# Reviewing swaps in an antibody Fv against a UBL3-like protein

The target was the UBL3-like ubiquitin domain-containing protein of Stentor coeruleus.

Target sequence: MISLNFIFPNTDQRIVKKYKSTDKIYQIKESLLSNLPSNINKNTIDYMRFFSMGKELSDSKTLSAYPLPDPSHPMPIHVHLLYLQTARVTPMCCDLCYIL

Starting Fv, numbered sequentially along each chain: VH: DVQLQESGPGLVKPSQSLSLTCTVTGYSSISGSIQNWIRQFPGNKLEWMGYISLSGNTYYNPSLKSRISITRDTSKNQFFLQLNSVTTEDTATYYCAIIFDSSVYWGQGTLVTVSA VL: DIVLTQSPTIMSVSPGEKVTLTCSASSSGSSGSMYWYQQKPGSSPKVWIYSTSKLISGVPARFSGSGSGTSYSLTISSMEAEDAASYFCLQRYYRLATFGGGTKLELK

The predicted pose of the binder on its target:
């Protein structure tokens, strides 16, 4: 079991959860959607990206593909949420420009 | 390697419903992706029809809103298009597409002809 | 609603010539960005350029994209036979994605 610390750019709330090293990143995203910070409305989220140590985590890879140098601390996961409803606002939106 | 395949009847009569299935292979669940339907008319015009967001909510092109339903079955790794009350103007090649791993994957397309 | 206008519908270009395809929007998209798709006969459309100017991996460097507001273009610095295809622009406004009508690029 590996502890992840989910960090959201627009709130001080942190979520720490444990996952198997064999869990795929997209499965972890599904789990996080059920456990979002209280000020985030999951119904408005169109897409989600994970970043750690300056790199985007690939949805198809397992958590073990991203080793944490210090296993005594939760691995930091920076969560970027895409909200297509917020048109004309330039969020710190990632490469999700691939929608279609 | 993610692959998408559209399936369903190639011929539909006017006033009936068009139903298509997109089957996704190459990973274990579509619930981590965005599922889309797009169609291409004779003459090559493309129309985005709608999508299912990561959170499972559906959003439709306003031009289709009263006639369209997009659903999914994550246990079968499939998602579906239903278009009601079709006319000959709905004759098109229908594509499914997903956004997964910050990439877009398209099916090969299936021609649906609406004719009496 | 956003309408994307691409003209001409067909463009014939000799090998080695510079190509400029244009896409005009009736109003600015929600992200201020334009997307371009390439489609060859018998194939599904492929994302070619995203975020106005960024090339999809594997797209030849002779392609470029530019624009802002309501005026965008795709440029090929030197036409090659493999570039003959239909090109579609796409822009989003809120959750609505709209394609342009397309330009068929032919080799003379």

All structures and binding effects here are a model's best guesses, and none was measured.

## Round 1: VH S102N, VL Y94N and VL R95H

These three swaps together gave a far worse predicted binder. In the starting template, VH Ser102 hydrogen-bonded to target Tyr47 and Glu56, VL Tyr94 rested on Gln85, and VL Arg95 formed a salt bridge with Asp46. Shorter, mostly uncharged histidine would struggle to keep that bridge, but with no reliable pose, the cause remained open.

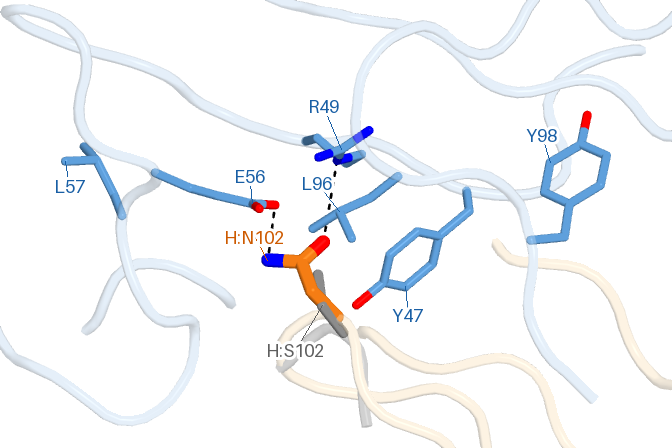
VH S102N near target Tyr47, Arg49 and Glu56, with the old side chain gray, the new one orange and target residues blue. Throughout, dashed lines are the polar contacts of just the one model drawn; only those that persist from model to model count as bonds in the text.

## Round 2: VH S55A and VL A97S

This variant was predicted to bind about as well as the template, which was retained. In CDR-H2, VH Ala55 still touched target Lys42 but lost serine's hydrogen bond to the Ile45 backbone. In CDR-L3, VL Ser97 gained one to the backbone of target Leu100. The changes may have offset each other, or both mattered little.

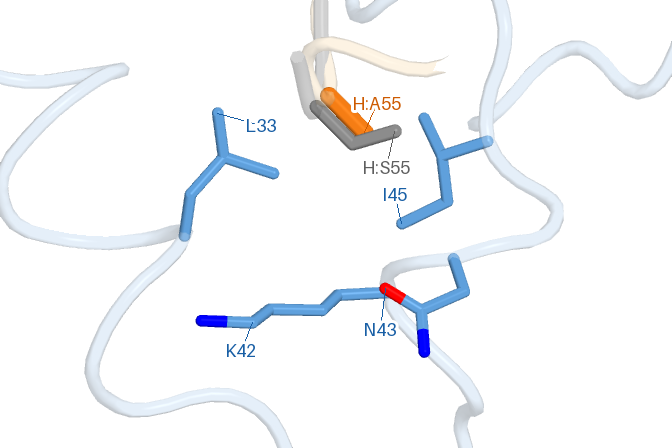
VH S55A near target Lys42, Asn43 and Ile45.

## Round 3: VH S102W and VL R95I

With these swaps, the modelled association deteriorated sharply. No dependable pose emerged. Tryptophan put a bulky ring where a small CDR-H3 serine had bonded to target Glu56, while isoleucine could offer Asp46 no charge and Gln85 no side-chain hydrogen bond. Either could have been responsible.

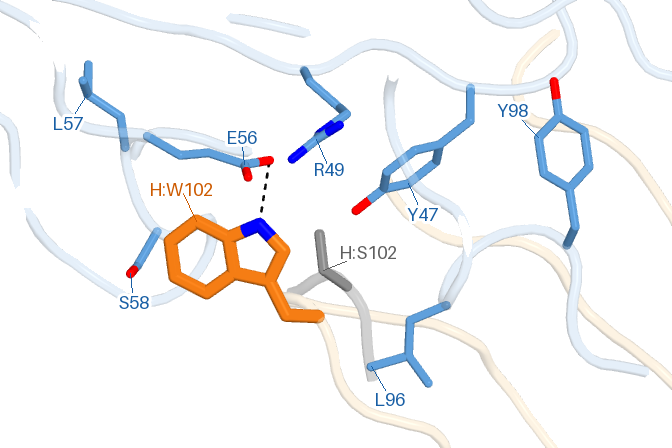
VH S102W near target Tyr47, Arg49 and Glu56.

## Round 4: VH D101T and VL S30D

The prediction for this pair was a far worse binder. The model could not place it with confidence. VH Asp101 had hydrogen-bonded to target Ser58 and the Asp59 backbone, bonds that threonine may be too short to preserve. VL Ser30 had only grazed target Ala87, Arg88 and Val89, although a new charge there could also have mattered.

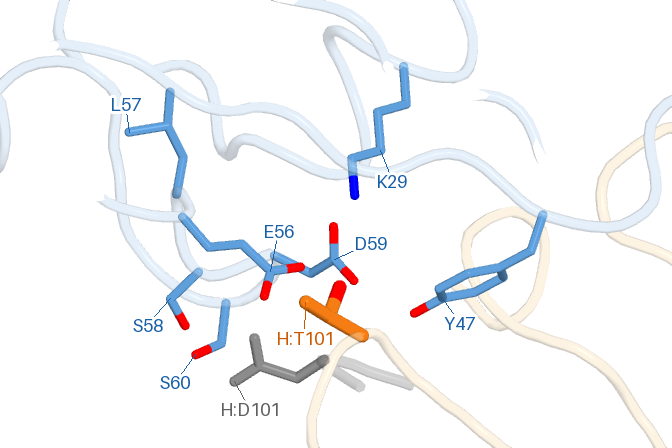
VH D101T laid onto the earlier pose, near target Tyr47, Ser58 and Asp59.

## Round 5: VH S102Y and VL S28D

This variant was predicted to bind far worse. Its pose was unresolved. VL Ser28 in CDR-L1 had made no consistent target contact, so suspicion fell on VH Tyr102. Like tryptophan, it may have been too large for the space beside target Tyr47 and Glu56.

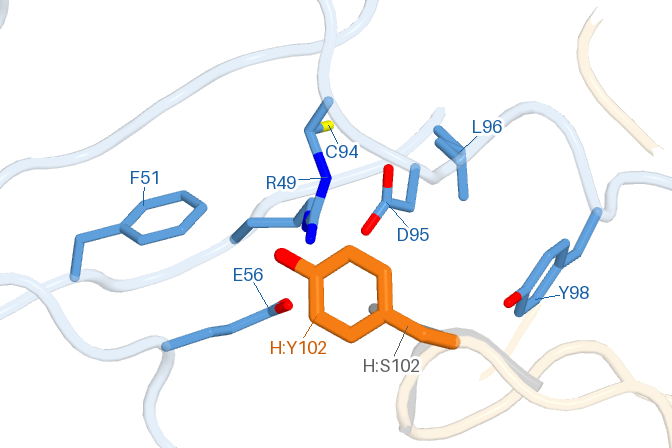
VH S102Y laid onto the earlier pose, near target Arg49, Glu56 and Leu96.

## Round 6: VH S31A and VH S53R

With these swaps, the predicted association weakened greatly. Alanine removed the CDR-H1 hydroxyl that had bonded to target Glu30. Arginine might seem a natural partner for target Asp46, but it replaced a small serine already lying against that residue and may not have fitted. No trustworthy pose was available to check either idea.

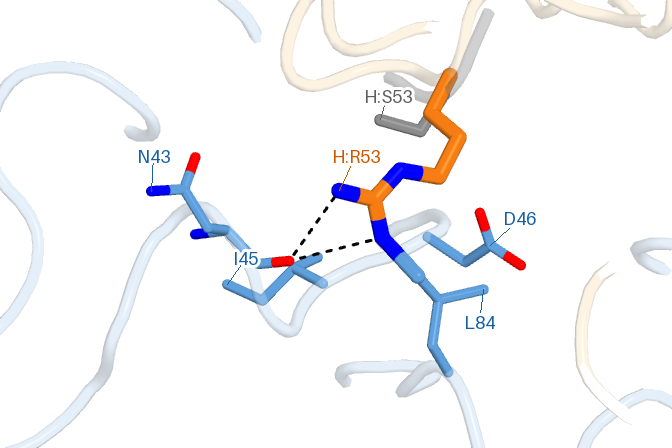
VH S53R near target Asn43, Ile45 and Asp46.

## Round 7: VH G32V and VH S102N

Together these swaps made a far better predicted binder, which became the template. VH Gly32 in CDR-H1 had only brushed the target, whereas valine packed against helix residues Tyr26 and Lys29, plausibly filling a gap. VH Asn102 kept the backbone hydrogen bond to target Tyr47 but lost the bond to Glu56. Elsewhere, VH Ile34 gained contact with target Asp46 and VH Trp106 with Leu100.

Neither swap was tested alone. Still, asparagine was evidently acceptable here, shifting suspicion for round 1 toward its VL swaps.

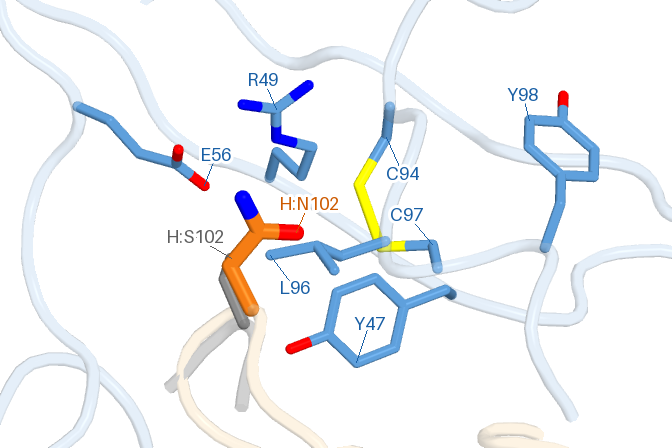
VH S102N near target Tyr47, Arg49 and Glu56.

## Round 8: VH S31Y and VL Y50F

This variant was predicted to bind worse than the new template. VH Tyr31 reached target Leu33 and Lys42 but gave up serine's hydrogen bond to Glu30. In the framework, VL Phe50 lay against target Asp95 and Leu96 just as tyrosine had. The lost Glu30 bond was the most visible cost, though its role was not isolated.

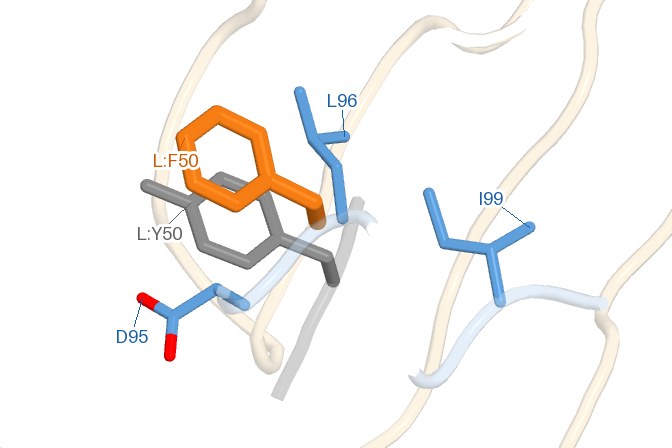
VL Y50F near target Asp95, Leu96 and Ile99.

## Round 9: VH L54F and VL R92L

With these swaps, the modelled association deteriorated. VH Phe54 preserved leucine's packing on target Leu33, Tyr47 and Met48 and its backbone pairing with Asp46. VL Arg92 in CDR-L3 had touched target Leu84 and Leu100 and hydrogen-bonded to the backbones of Tyr98 and Leu100, while leucine merely skimmed Cys97. Losing that long hydrogen-bond donor seemed the likelier cause, although VH Val32 and VH Trp106 also lost contacts.

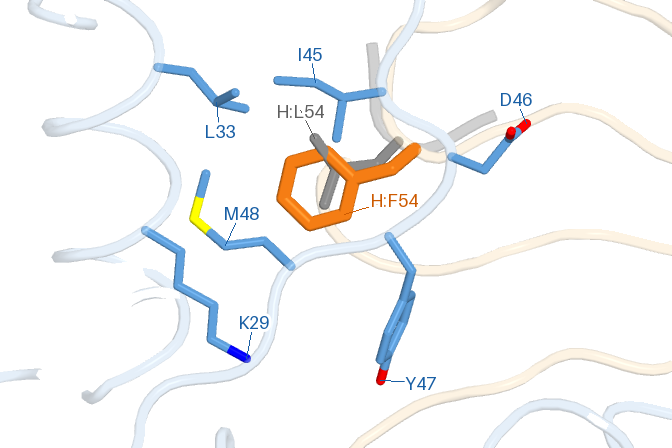
VH L54F near target Leu33, Asp46, Tyr47 and Met48.

## Round 10: VH I34L, VH D101T and VL Y94N

This trio came out as a far worse predicted binder. It had no convincing pose. VH Ile34 had packed on target Asp46 and Tyr47, VL Tyr94 on Gln85, and VH Asp101 had bonded to the Ser58–Ser60 loop. VH D101T and VL Y94N had each appeared in an earlier large loss, making both suspects without settling the matter.

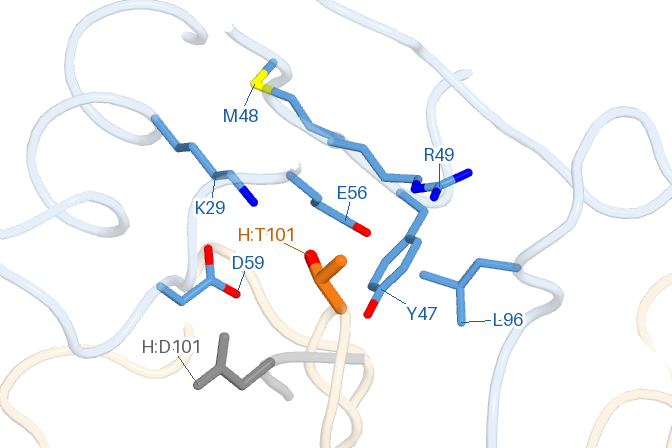
VH D101T near target Lys29, Tyr47 and Asp59.

## Round 11: VH L54I, VH N57S and VL Y94Q

This variant was predicted to bind better and became the template. VH Ile54 kept leucine's contacts and added packing on target Ile45 and Asp46, suggesting that its branched shape suited this largely hydrophobic patch. VH Ser57 preserved the hydrogen bond to the target Asn43 backbone. VL Gln94 added an amide hydrogen bond to target Gln85, which tyrosine had only touched.

VH Ser53 and VL Arg95 also gained bonds to the backbones of target Ile45 and Thr44, respectively. The credit belonged to the combination.

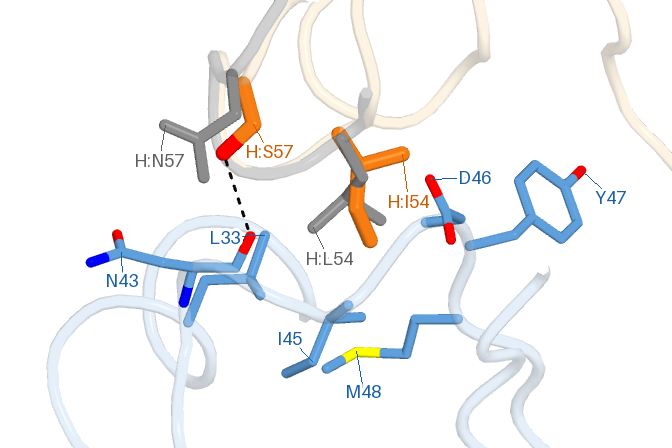
VH L54I and VH N57S near target Leu33, Asn43, Ile45 and Asp46.

## Round 12: VH S29E, VL Y35F and VL R95K

With these swaps, the predicted association fell off steeply. The pose became uncertain, leaving several possible causes. VH Glu29 put a charge where serine had touched target Tyr26. VL Phe35 lacked the hydroxyl that had bonded to the target Asp95 backbone. VL Lys95 kept a positive charge, but may not have matched arginine's ability to engage target Thr44, Asp46 and Gln85 at once.

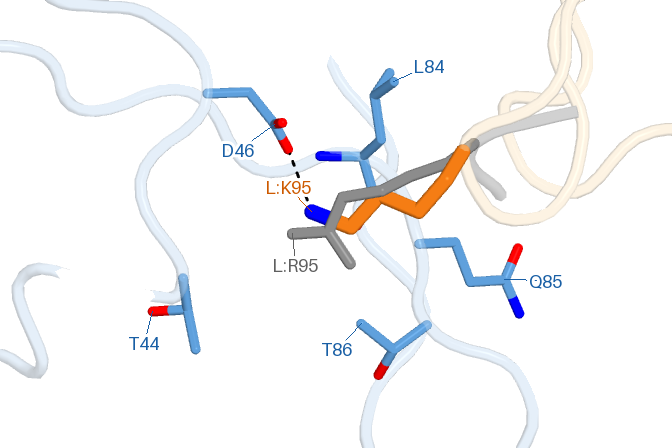
VL R95K near target Thr44, Asp46 and Gln85.

## Round 13: VH S53N, VH S55A and VH V104L

The computed result of these swaps was a worse binder. VH Asn53 added a bond to the target Asn43 backbone, VH Ala55 again lost its bond to Ile45, and VH Leu104 in CDR-H3 reached Leu100. Meanwhile, VL Arg92 lost its bond to target Tyr98, VL Gln94 its bond to Gln85, and VH Ile99 its contact with Cys97. The local gains may have disturbed the wider fit.

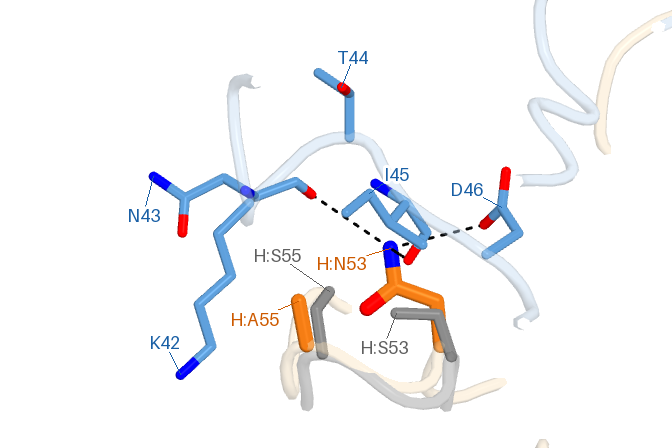
VH S53N and VH S55A near target Lys42, Asn43, Ile45 and Asp46.

## Round 14: VH V104L and VL A97S

This variant was predicted to bind about as well as the template and was not adopted. VH Leu104 touched target Ile99 and Leu100, but VH Ile38 and VH Trp106 lost Leu100, suggesting an exchange of packing partners. VL Ser97 scarcely reached that residue. Since VH V104L and VH S55A had now each appeared in a neutral pair, VH S53N became the leading suspect for round 13.

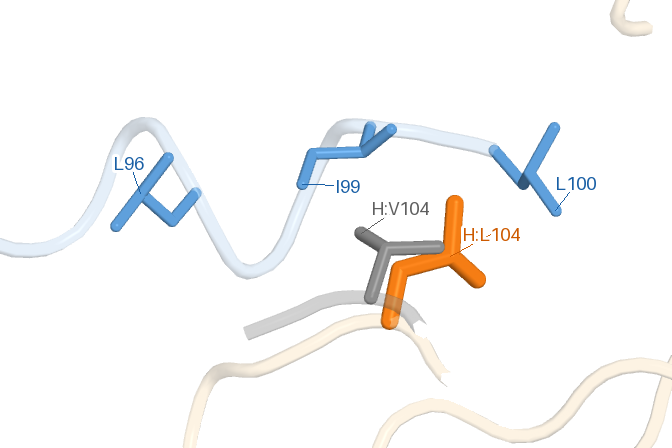
VH V104L near target Leu96, Ile99 and Leu100.

## Round 15: VH Y27D and VH I54R

With these swaps, the modelled association deteriorated greatly. The pose shifted. VH Asp27 formed a salt bridge with target Lys24 and VH Arg54 one with Asp46, but position 54 lost its packing on Leu33, Ile45 and Met48 and its backbone pairing. VH Ser31, VH Val32 and VH Ile34 lost contacts too. The new charge pairs apparently could not replace that close fit.

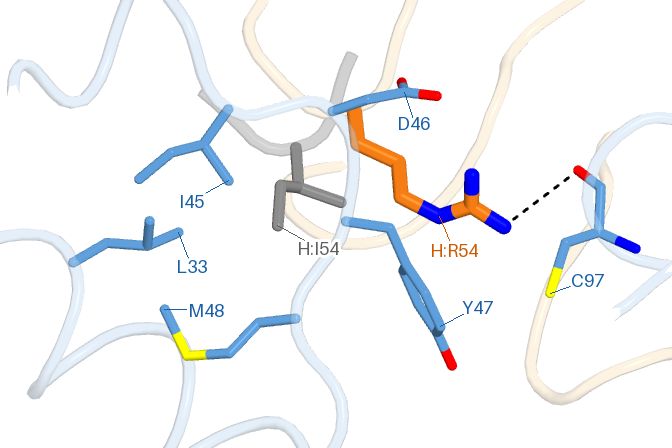
VH I54R near target Leu33, Asp46, Met48 and Cys97.

## The final design

The best design was the round 11 template, carrying VH G32V, L54I, N57S and S102N with VL Y94Q. It was predicted to bind far better than the start, with moderate confidence in its interface.

Final sequence: VH: DVQLQESGPGLVKPSQSLSLTCTVTGYSSISVSIQNWIRQFPGNKLEWMGYISISGSTYYNPSLKSRISITRDTSKNQFFLQLNSVTTEDTATYYCAIIFDNSVYWGQGTLVTVSA VL: DIVLTQSPTIMSVSPGEKVTLTCSASSSGSSGSMYWYQQKPGSSPKVWIYSTSKLISGVPARFSGSGSGTSYSLTISSMEAEDAASYFCLQRYQRLATFGGGTKLELK

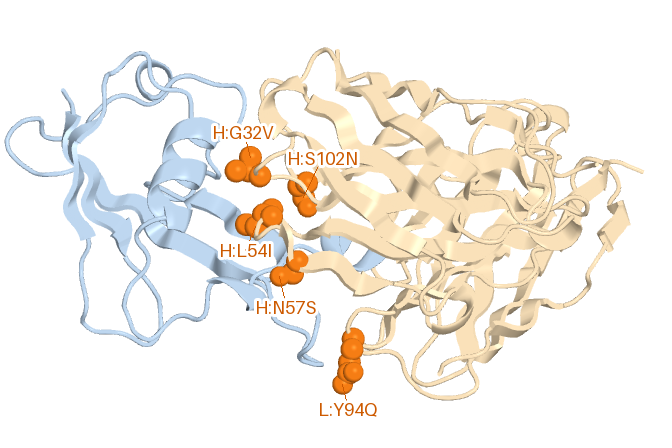
The final complex, with the target pale blue, the binder pale orange and side chains changed from the start as orange spheres.

## What the predictions favor for this target

The predictions favor aliphatic side chains at VH 32, against target Tyr26 and Lys29, and at VH 54, among Leu33, Ile45, Tyr47 and Met48. Valine and isoleucine filled these roles. Target Ile99 and Leu100 call for a largely hydrophobic surround from both chains, including VH Val104, VH Trp106 and VL Tyr37.

The preferred polar contacts are VL Arg95 to target Asp46, VL Gln94 to Gln85, VL Arg92 to the Tyr98 and Leu100 backbones, and VH Asp101 to the Ser58 loop, despite nearby Asp59. Hydroxyls at VH 31 and VL 35 suit target Glu30 and the Asp95 backbone, and a small serine suits VH 53.

The predictions argue against aromatics at VH 102, arginine at VH 53 or 54, and replacing VH Asp101 or either CDR-L3 arginine. These preferences remain inferences, because every round combined swaps.